The target is a bacterial transcriptional regulator of the AsnC family.

Target sequence: MSSRPLDQVDLAILRQLQDDGRRSFTDIASALGLSVGTIRNRFTRLLEDGTLHVIGRADPHRVGFHAPANVHIAVRPPQLITAAAAQIADLPETSYVAIVSGPYDLEVDVMCRDLAHLTELVTERLPRIPGVADTHTSLILRVVKYAQPNLELLHPEAQGAAEGDADTTDPNPSP

Starting binder sequence: SNEEKYIQLMIEVIKKEYGGDSEEKINKVLEVLKSMSPDDRKELVSLFAKSDEEGQKKMIELMLQYYEMMQEAQQ

Modelled complex:
Amino acid sequence: MSSRPLDQVDLAILRQLQDDGRRSFTDIASALGLSVGTIRNRFTRLLEDGTLHVIGRADPHRVGFHAPANVHIAVRPPQLITAAAAQIADLPETSYVAIVSGPYDLEVDVMCRDLAHLTELVTERLPRIPGVADTHTSLILRVVKYAQPNLELLHPEAQGAAEGDADTTDPNPSP
Amino acid sequence: SNEEKYIQLMIEVIKKEYGGDSEEKINKVLEVLKSMSPDDRKELVSLFAKSDEEGQKKMIELMLQYYEMMQEAQQ
Repeated sequence: MSSRPLDQVDLAILRQLQDDGRRSFTDIASALGLSVGTIRNRFTRLLEDGTLHVIGRADPHRVGFHAPANVHIAVRPPQLITAAAAQIADLPETSYVAIVSGPYDLEVDVMCRDLAHLTELVTERLPRIPGVADTHTSLILRVVKYAQPNLELLHPEAQGAAEGDADTTDPNPSP
Repeated sequence: SNEEKYIQLMIEVIKKEYGGDSEEKINKVLEVLKSMSPDDRKELVSLFAKSDEEGQKKMIELMLQYYEMMQEAQQ
């Protein structure tokens, strides 16, 4: 049951909740022409298997994070990458930590209150983590888009041209 | 004061690092410092004074990026 691929009802429920995460089971059921019991059972399974998360998301700038930044980190020797990533993920400022390919080993988003906070993090705290050899910091001047994956790309109407292997590979839709 | 001494150090580092471009960058950095609360400014310039050369260069680059953010917000 919970190990099955998502079906079109599951995707339709997810699309409803992407539009409004507070939408009631009654409203979803009405929109999809299904029973409330069906919606509740599918919703519960989607939560339990980790497919769906329901969260309140605050705009970082509006709540007081005025120095958001993306930091690329080189870790040497490479054997330290996993340990460094874990320590960096434990910092209260980090909102995203990924091990990446290319000239840097980690990509990190940090949410800092102001320039002084960001400066202390990048020049004093990050370099003290074992293996951190270099950092490159880009202050985020303006966020142009922050979005969830567009589930309409998985809609059946695209089936006529595709063989049905939907591949969502956007783990970080926006910094 | 220590703050004034540290700001003068910051100016001298910018002159050393940027040469003929330094006047513009100094003005940008000073504008960033003026935009900060007194407590934050004191903390940042104190951290600058404690930092090694690589840290000081990174801090100046961050302040110049912050200046650009201030300009973006004023559009």

All structures and binding outcomes here come from prediction, and none from measurement.

## Mutant 1: helix 4

Lys58Glu and Gln65Arg, placed in the starting design, our reference, shift predicted binding unfavorably. The mutant cannot be placed on the target with confidence, so only the old contacts offer clues. Lys58 forms a salt bridge with target Asp134, which a glutamate would probably repel. Gln65 hydrogen-bonds to the backbone of target Thr137 and Leu139, where the longer arginine may fit poorly. The reference stands.

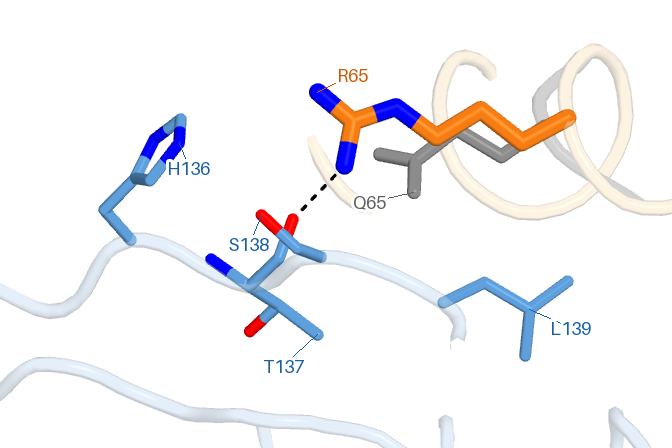
Gln65Arg beside target Thr137 and Leu139, with the old side chain gray, the new one orange and target residues blue. Here and below, any dashes link polar atoms that lie close in one sampled model; only those that persist from model to model count as bonds in the text.

## Mutant 2: helices 3 and 4

Asp39Gly, Glu43Lys and Met69Tyr give a predicted gain in affinity. Positions 39 and 43, in helix 3, make no lasting target contact before or after. Met69 packs against target Leu139 and Leu141. Tyrosine keeps that packing and adds hydrogen bonds to target His61 and His66. A ring with a polar tip suits this mixed surface and is the likeliest explanation, although it is not tested alone. All three edits enter the reference.

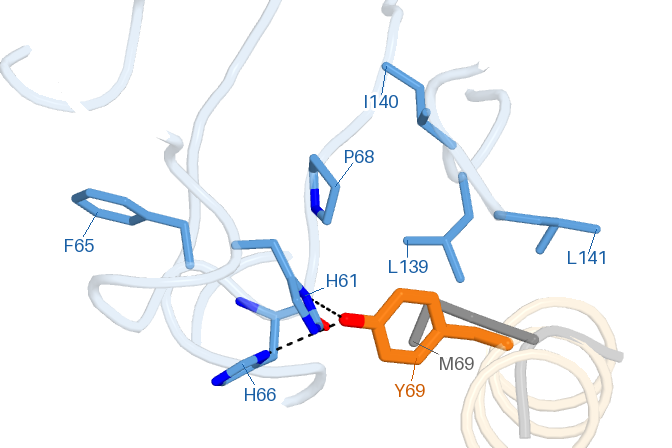
Met69Tyr among target His61, His66, Leu139 and Leu141.

## Mutant 3: helix 4

Carrying Glu54Lys and Tyr66Lys, the binder is predicted to bind more weakly than the reference. Lys54 gains a salt bridge with target Asp134, and Lys66 still touches target Leu115 and Leu139. Lys66 also bonds to the backbone of target His66, while binder Tyr69 stops doing so. A charged chain probably covers the leucines less well than an aromatic ring, at a cost the salt bridge does not repay. Neither edit is kept.

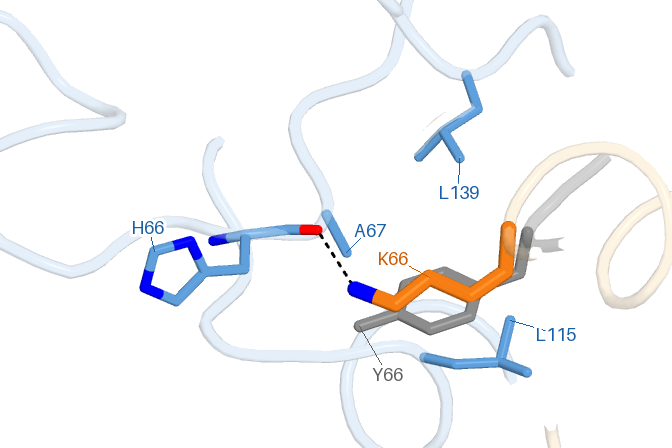
Tyr66Lys beside target His66, Leu115 and Leu139.

## Mutant 4: along helix 4

The predicted effect of Lys58Arg, Leu62Arg and Glu72Asp on binding is strongly negative, and no reliable pose emerges. In the reference, Lys58 bonds to target Asp134 and Thr135, Leu62 packs against target Thr137, and Glu72 pairs with target Arg142. The edits at 58 and 72 preserve charge but alter reach. Leu62Arg puts a bulky charge at a packing position, making it a plausible but unproven cause. All three are discarded.

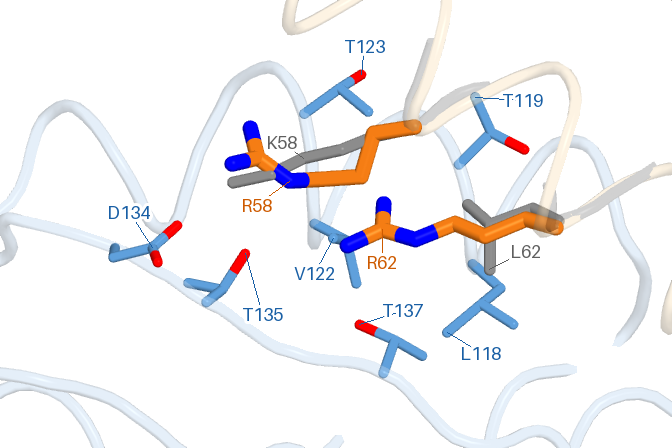
Leu62Arg and Lys58Arg, laid onto the earlier design's pose, near target Val122, Asp134, Thr135 and Thr137.

## Mutant 5: helices 1 and 4

In silico, the affinity of the Tyr6Arg, Glu72Phe mutant is about on par with the reference. Position 6, in helix 1, has no persistent target contact in either form. Phe72 gives up the salt bridge with target Arg142 but still packs against it and target Leu141. Either the ring compensates or the bridge contributes little. The reference is unchanged.

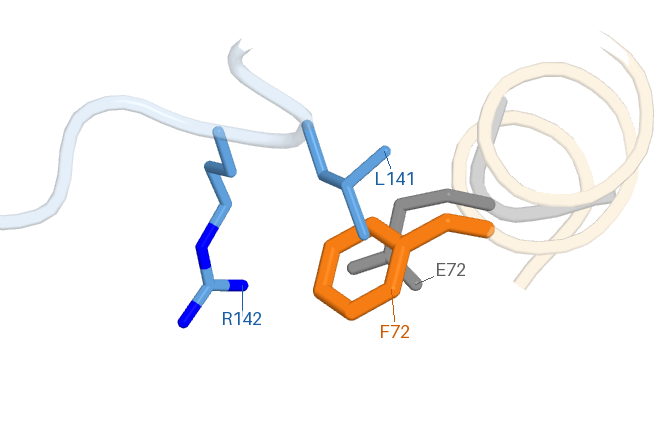
Glu72Phe beside target Leu141 and Arg142.

## Mutant 6: helices 3 and 4

With Asp40Ser and Met63Val, affinity is expected to increase. Asp40, in helix 3, lies close to the like charge of target Asp114, whereas serine hydrogen-bonds to that residue. Met63 only grazes target Leu115, whereas the compact valine packs against it. Relief of repulsion and a closer hydrophobic fit may both contribute, and this mutant cannot separate them. It becomes the reference.

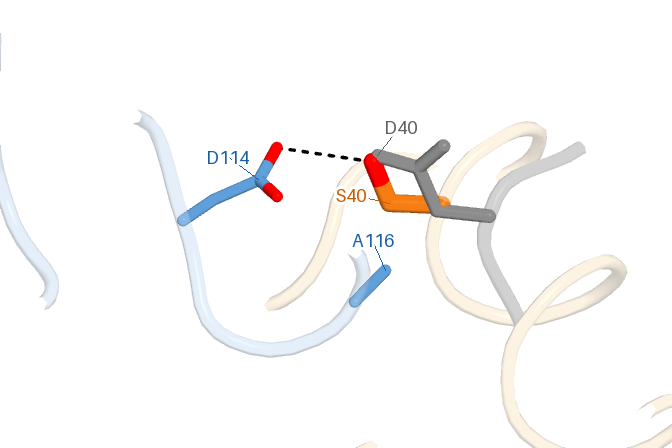
Asp40Ser beside target Asp114 and Ala116.

## Mutant 7: positions 40 and 69

Ser40Met and Tyr69Gln, placed in the reference, shift modelled binding unfavorably. Met40 rests against target Asp114 without serine's hydrogen bond. Gln69 bonds to the backbone of target His66 and Ile140 and keeps the leucine contacts, but loses the bond to target His61 and the packing on target His66 and Pro68. Backbone bonds may be a poor substitute for the ring's broad coverage. Ser40 and Tyr69 stay.

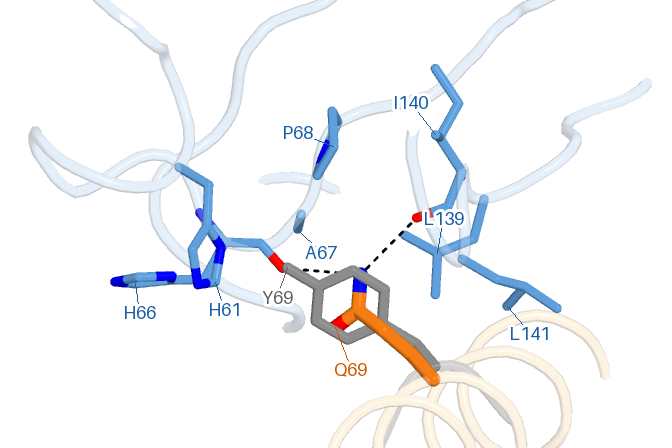
Tyr69Gln among target His61, His66, Pro68 and Ile140.

## Mutant 8: positions 63 and 72

Val63Ala and Glu72Pro give roughly unchanged predicted affinity. Ala63 scarcely reaches target Leu115, although binder Leu44 now packs there and may compensate. Pro72 gives up steady contact with target Leu141 and Arg142, salt bridge included. Even a helix breaker is tolerated this near the binder's C-terminus, suggesting that Glu72 carries little of the interface. The reference is retained.

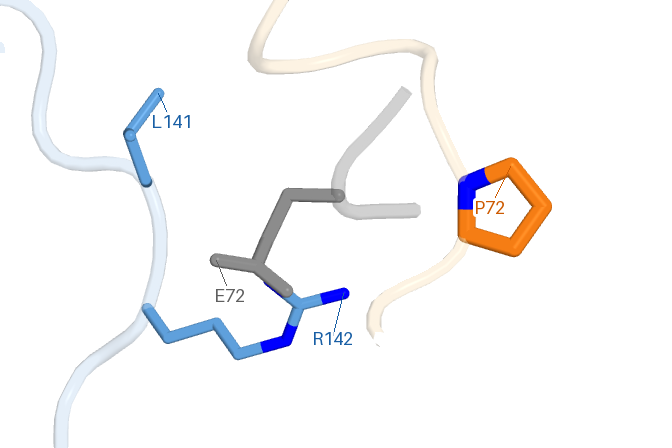
Glu72Pro near target Leu141 and Arg142.

## Mutant 9: positions 40, 58 and 66

Carrying Ser40Glu, Lys58Met and Tyr66Met, the binder is predicted to bind far more weakly. Glu40 returns a negative charge to the vicinity of target Asp114. Met58 packs against target Val122 and Thr123 but cannot reproduce lysine's bonds to target Asp134 and Thr135. Met66 keeps the leucine contacts while losing those with target Ala67 and the His66 backbone. Each position loses polar bonding, so the cost cannot be assigned to one. None of the edits is kept.

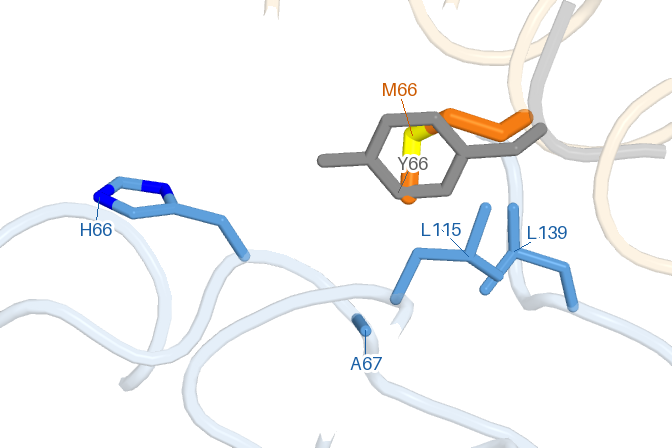
Tyr66Met beside target His66, Ala67, Leu115 and Leu139.

## Mutant 10: helices 2 and 4

The computed effect of Val32Ala and Glu72Thr on binding is negative. Val32, in helix 2, only brushes target Leu115, and alanine loses that contact. Thr72 hardly reaches target Leu141 and Arg142. Since proline is tolerated at 72, these losses explain little. Shrinking Val32 may instead disturb the binder's own packing. The reference stands.

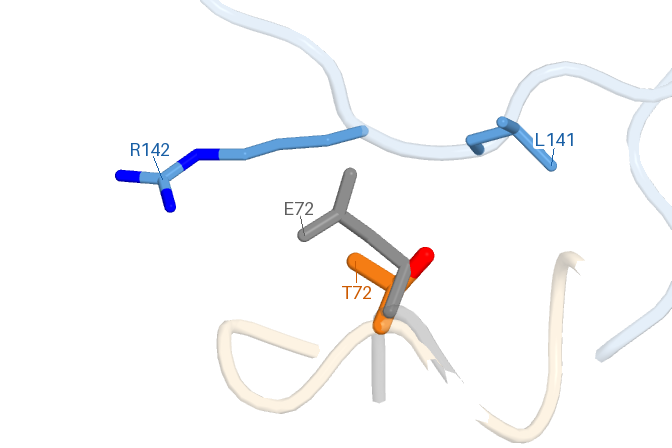
Glu72Thr near target Leu141 and Arg142.

## Mutant 11: a loop and helix 4

In silico, the Ser51Lys, Gln65Met mutant has about the same affinity as the reference. In the loop before helix 4, Ser51 has no steady partner, whereas lysine reaches target Thr123 and forms a salt bridge with target Glu124. Met65 packs against target Thr137 and Leu139 but lacks glutamine's bonds to their backbone, and binder Tyr69 loses its bond to target His61. Gains and losses may cancel. Neither edit is adopted.

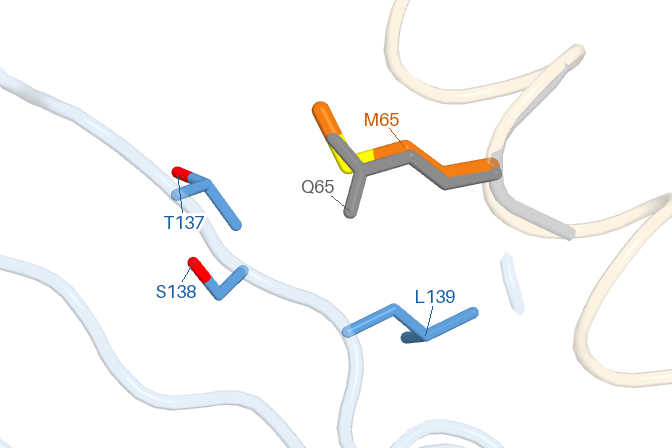
Gln65Met along target Thr137, Ser138 and Leu139.

## Mutant 12: positions 68 and 72

With Glu68Val and Glu72Tyr, affinity is expected to rise. Both glutamates pack against target Leu141, as do their replacements, while the salt bridge with target Arg142 disappears. Elsewhere, binder Leu44 gains contact with target Leu115, and binder Leu62 with target Val122. Less polar neighbors probably suit Leu141 better than carboxylates do. The earlier mutant with Phe72 shows no gain, so an aromatic ring there may not suffice. Both edits join the reference.

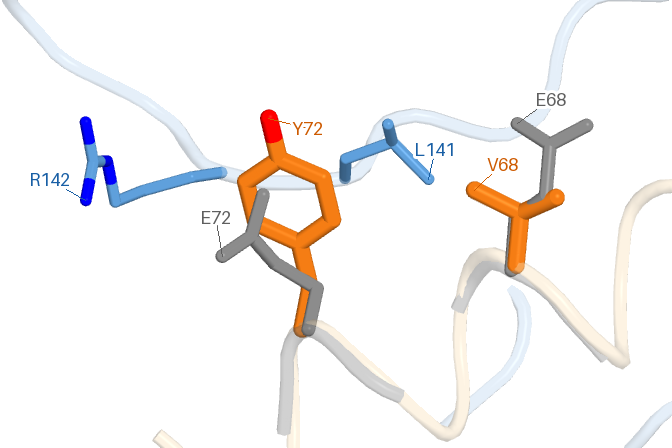
Glu72Tyr and Glu68Val beside target Leu141 and Arg142.

## Mutant 13: positions 36, 44 and 62

Met36Leu, Leu44Phe and Leu62Lys, placed in the reference, shift predicted binding sharply for the worse. Loop residue 36 trades a faint touch on target Ala116 for packing on target Asp114. Phe44, in helix 3, keeps leucine's contacts and extends to target Thr119, which binder Leu47 no longer touches. Lys62 bonds to the backbone of target Thr137 but stops packing against it and target Val122. Binder Lys58 also loses its salt bridge with target Asp134. As with Leu62Arg, a charge at 62 may be disruptive, although crowding by Phe44 is also possible. All three edits are dropped.

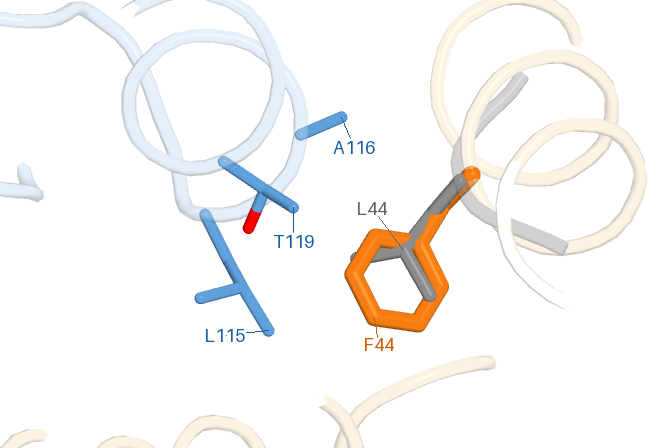
Leu44Phe beside target Leu115, Ala116 and Thr119.

## Mutant 14: positions 50 and 59

Lys50Arg and Met59Ala bring a predicted gain in affinity. Lys50, in helix 3, has no steady partner, whereas arginine forms a salt bridge with target Glu124. Ala59, in helix 4, gives up most of methionine's packing on target Thr119 and Thr123. Meanwhile, binder Leu62 gains target Leu118 and Thr119, and binder Lys43 reaches target Ala116. The smaller side chain may let the helices settle closer, but its share cannot be separated from that of the salt bridge. This mutant becomes the reference.

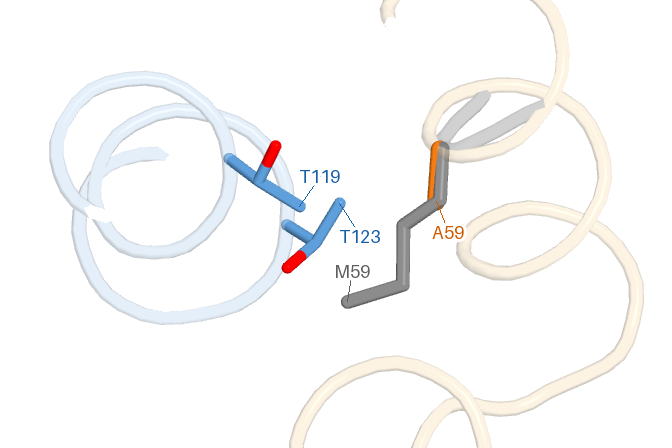
Met59Ala facing target Thr119 and Thr123.

## Mutant 15: positions 40 and 63

Carrying Ser40Glu and Val63Ala, the binder is predicted to bind much as the reference does. Glu40 exchanges the hydrogen bond with target Asp114 for packing and a like-charge approach, and Ala63 only skims target Leu115. These apparent losses cost little, so both positions seem tolerant here. By inference, the large decline in mutant 9 owes more to positions 58 and 66. The reference is retained.

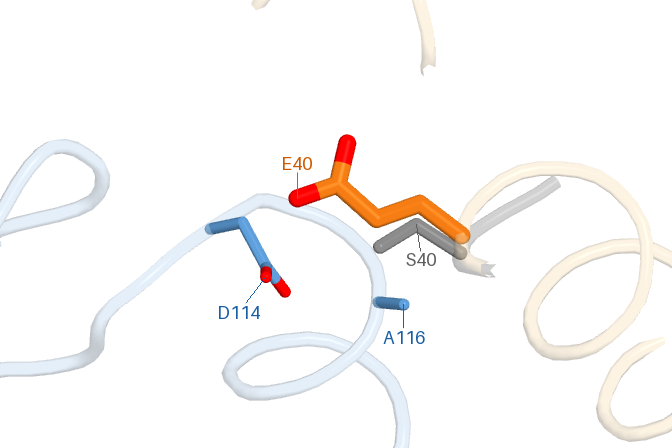
Ser40Glu beside target Asp114 and Ala116.

## The resulting design

Mutant 14 is the best design overall, with a confidently modelled interface and far better predicted binding than the start. It carries Asp39Gly, Asp40Ser, Glu43Lys, Lys50Arg, Met59Ala, Met63Val, Glu68Val, Met69Tyr and Glu72Tyr.

Final binder sequence: SNEEKYIQLMIEVIKKEYGGDSEEKINKVLEVLKSMSPGSRKKLVSLFARSDEEGQKKAIELVLQYYVYMQYAQQ

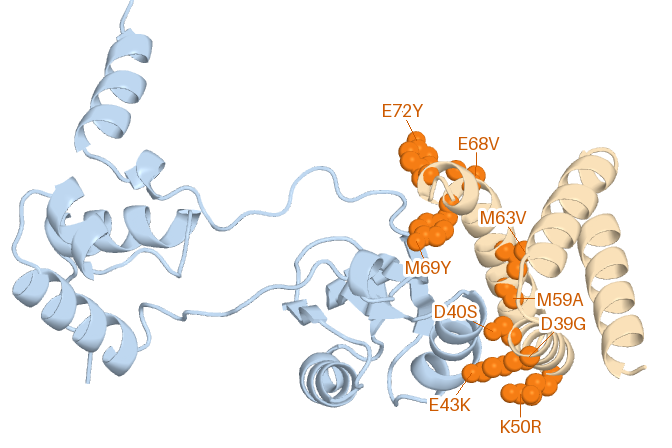
The final complex, with the target pale blue, the binder pale orange and side chains that differ from the start as orange spheres.

## What the target wants

The predictions favor hydrophobic packing by binder helices 3 and 4, supported by well-placed polar groups. Binder Leu44, Leu47 and Leu62 cover the target helix from Leu115 to Glu124, with room for a small residue at 59. Binder Tyr66 spans target Leu115 and Leu139, and Tyr69 combines packing on Leu139 and Leu141 with hydrogen bonds to His61 and His66. Uncharged, hydrophobic side chains at binder positions 68 and 72 suit target Leu141.

Among charges, the predictions favor binder Lys58 opposite target Asp134, and Arg50 opposite target Glu124. Serine at binder position 40 and glutamine at 65 supply hydrogen bonds, although both these positions and 63 tolerate some substitution. A salt bridge with target Arg142 appears dispensable.

The changes to avoid are a positive charge at binder position 62, replacement of Lys58, and loss of the rings at 66 and 69. Each accompanies weaker predicted binding, though always alongside other edits.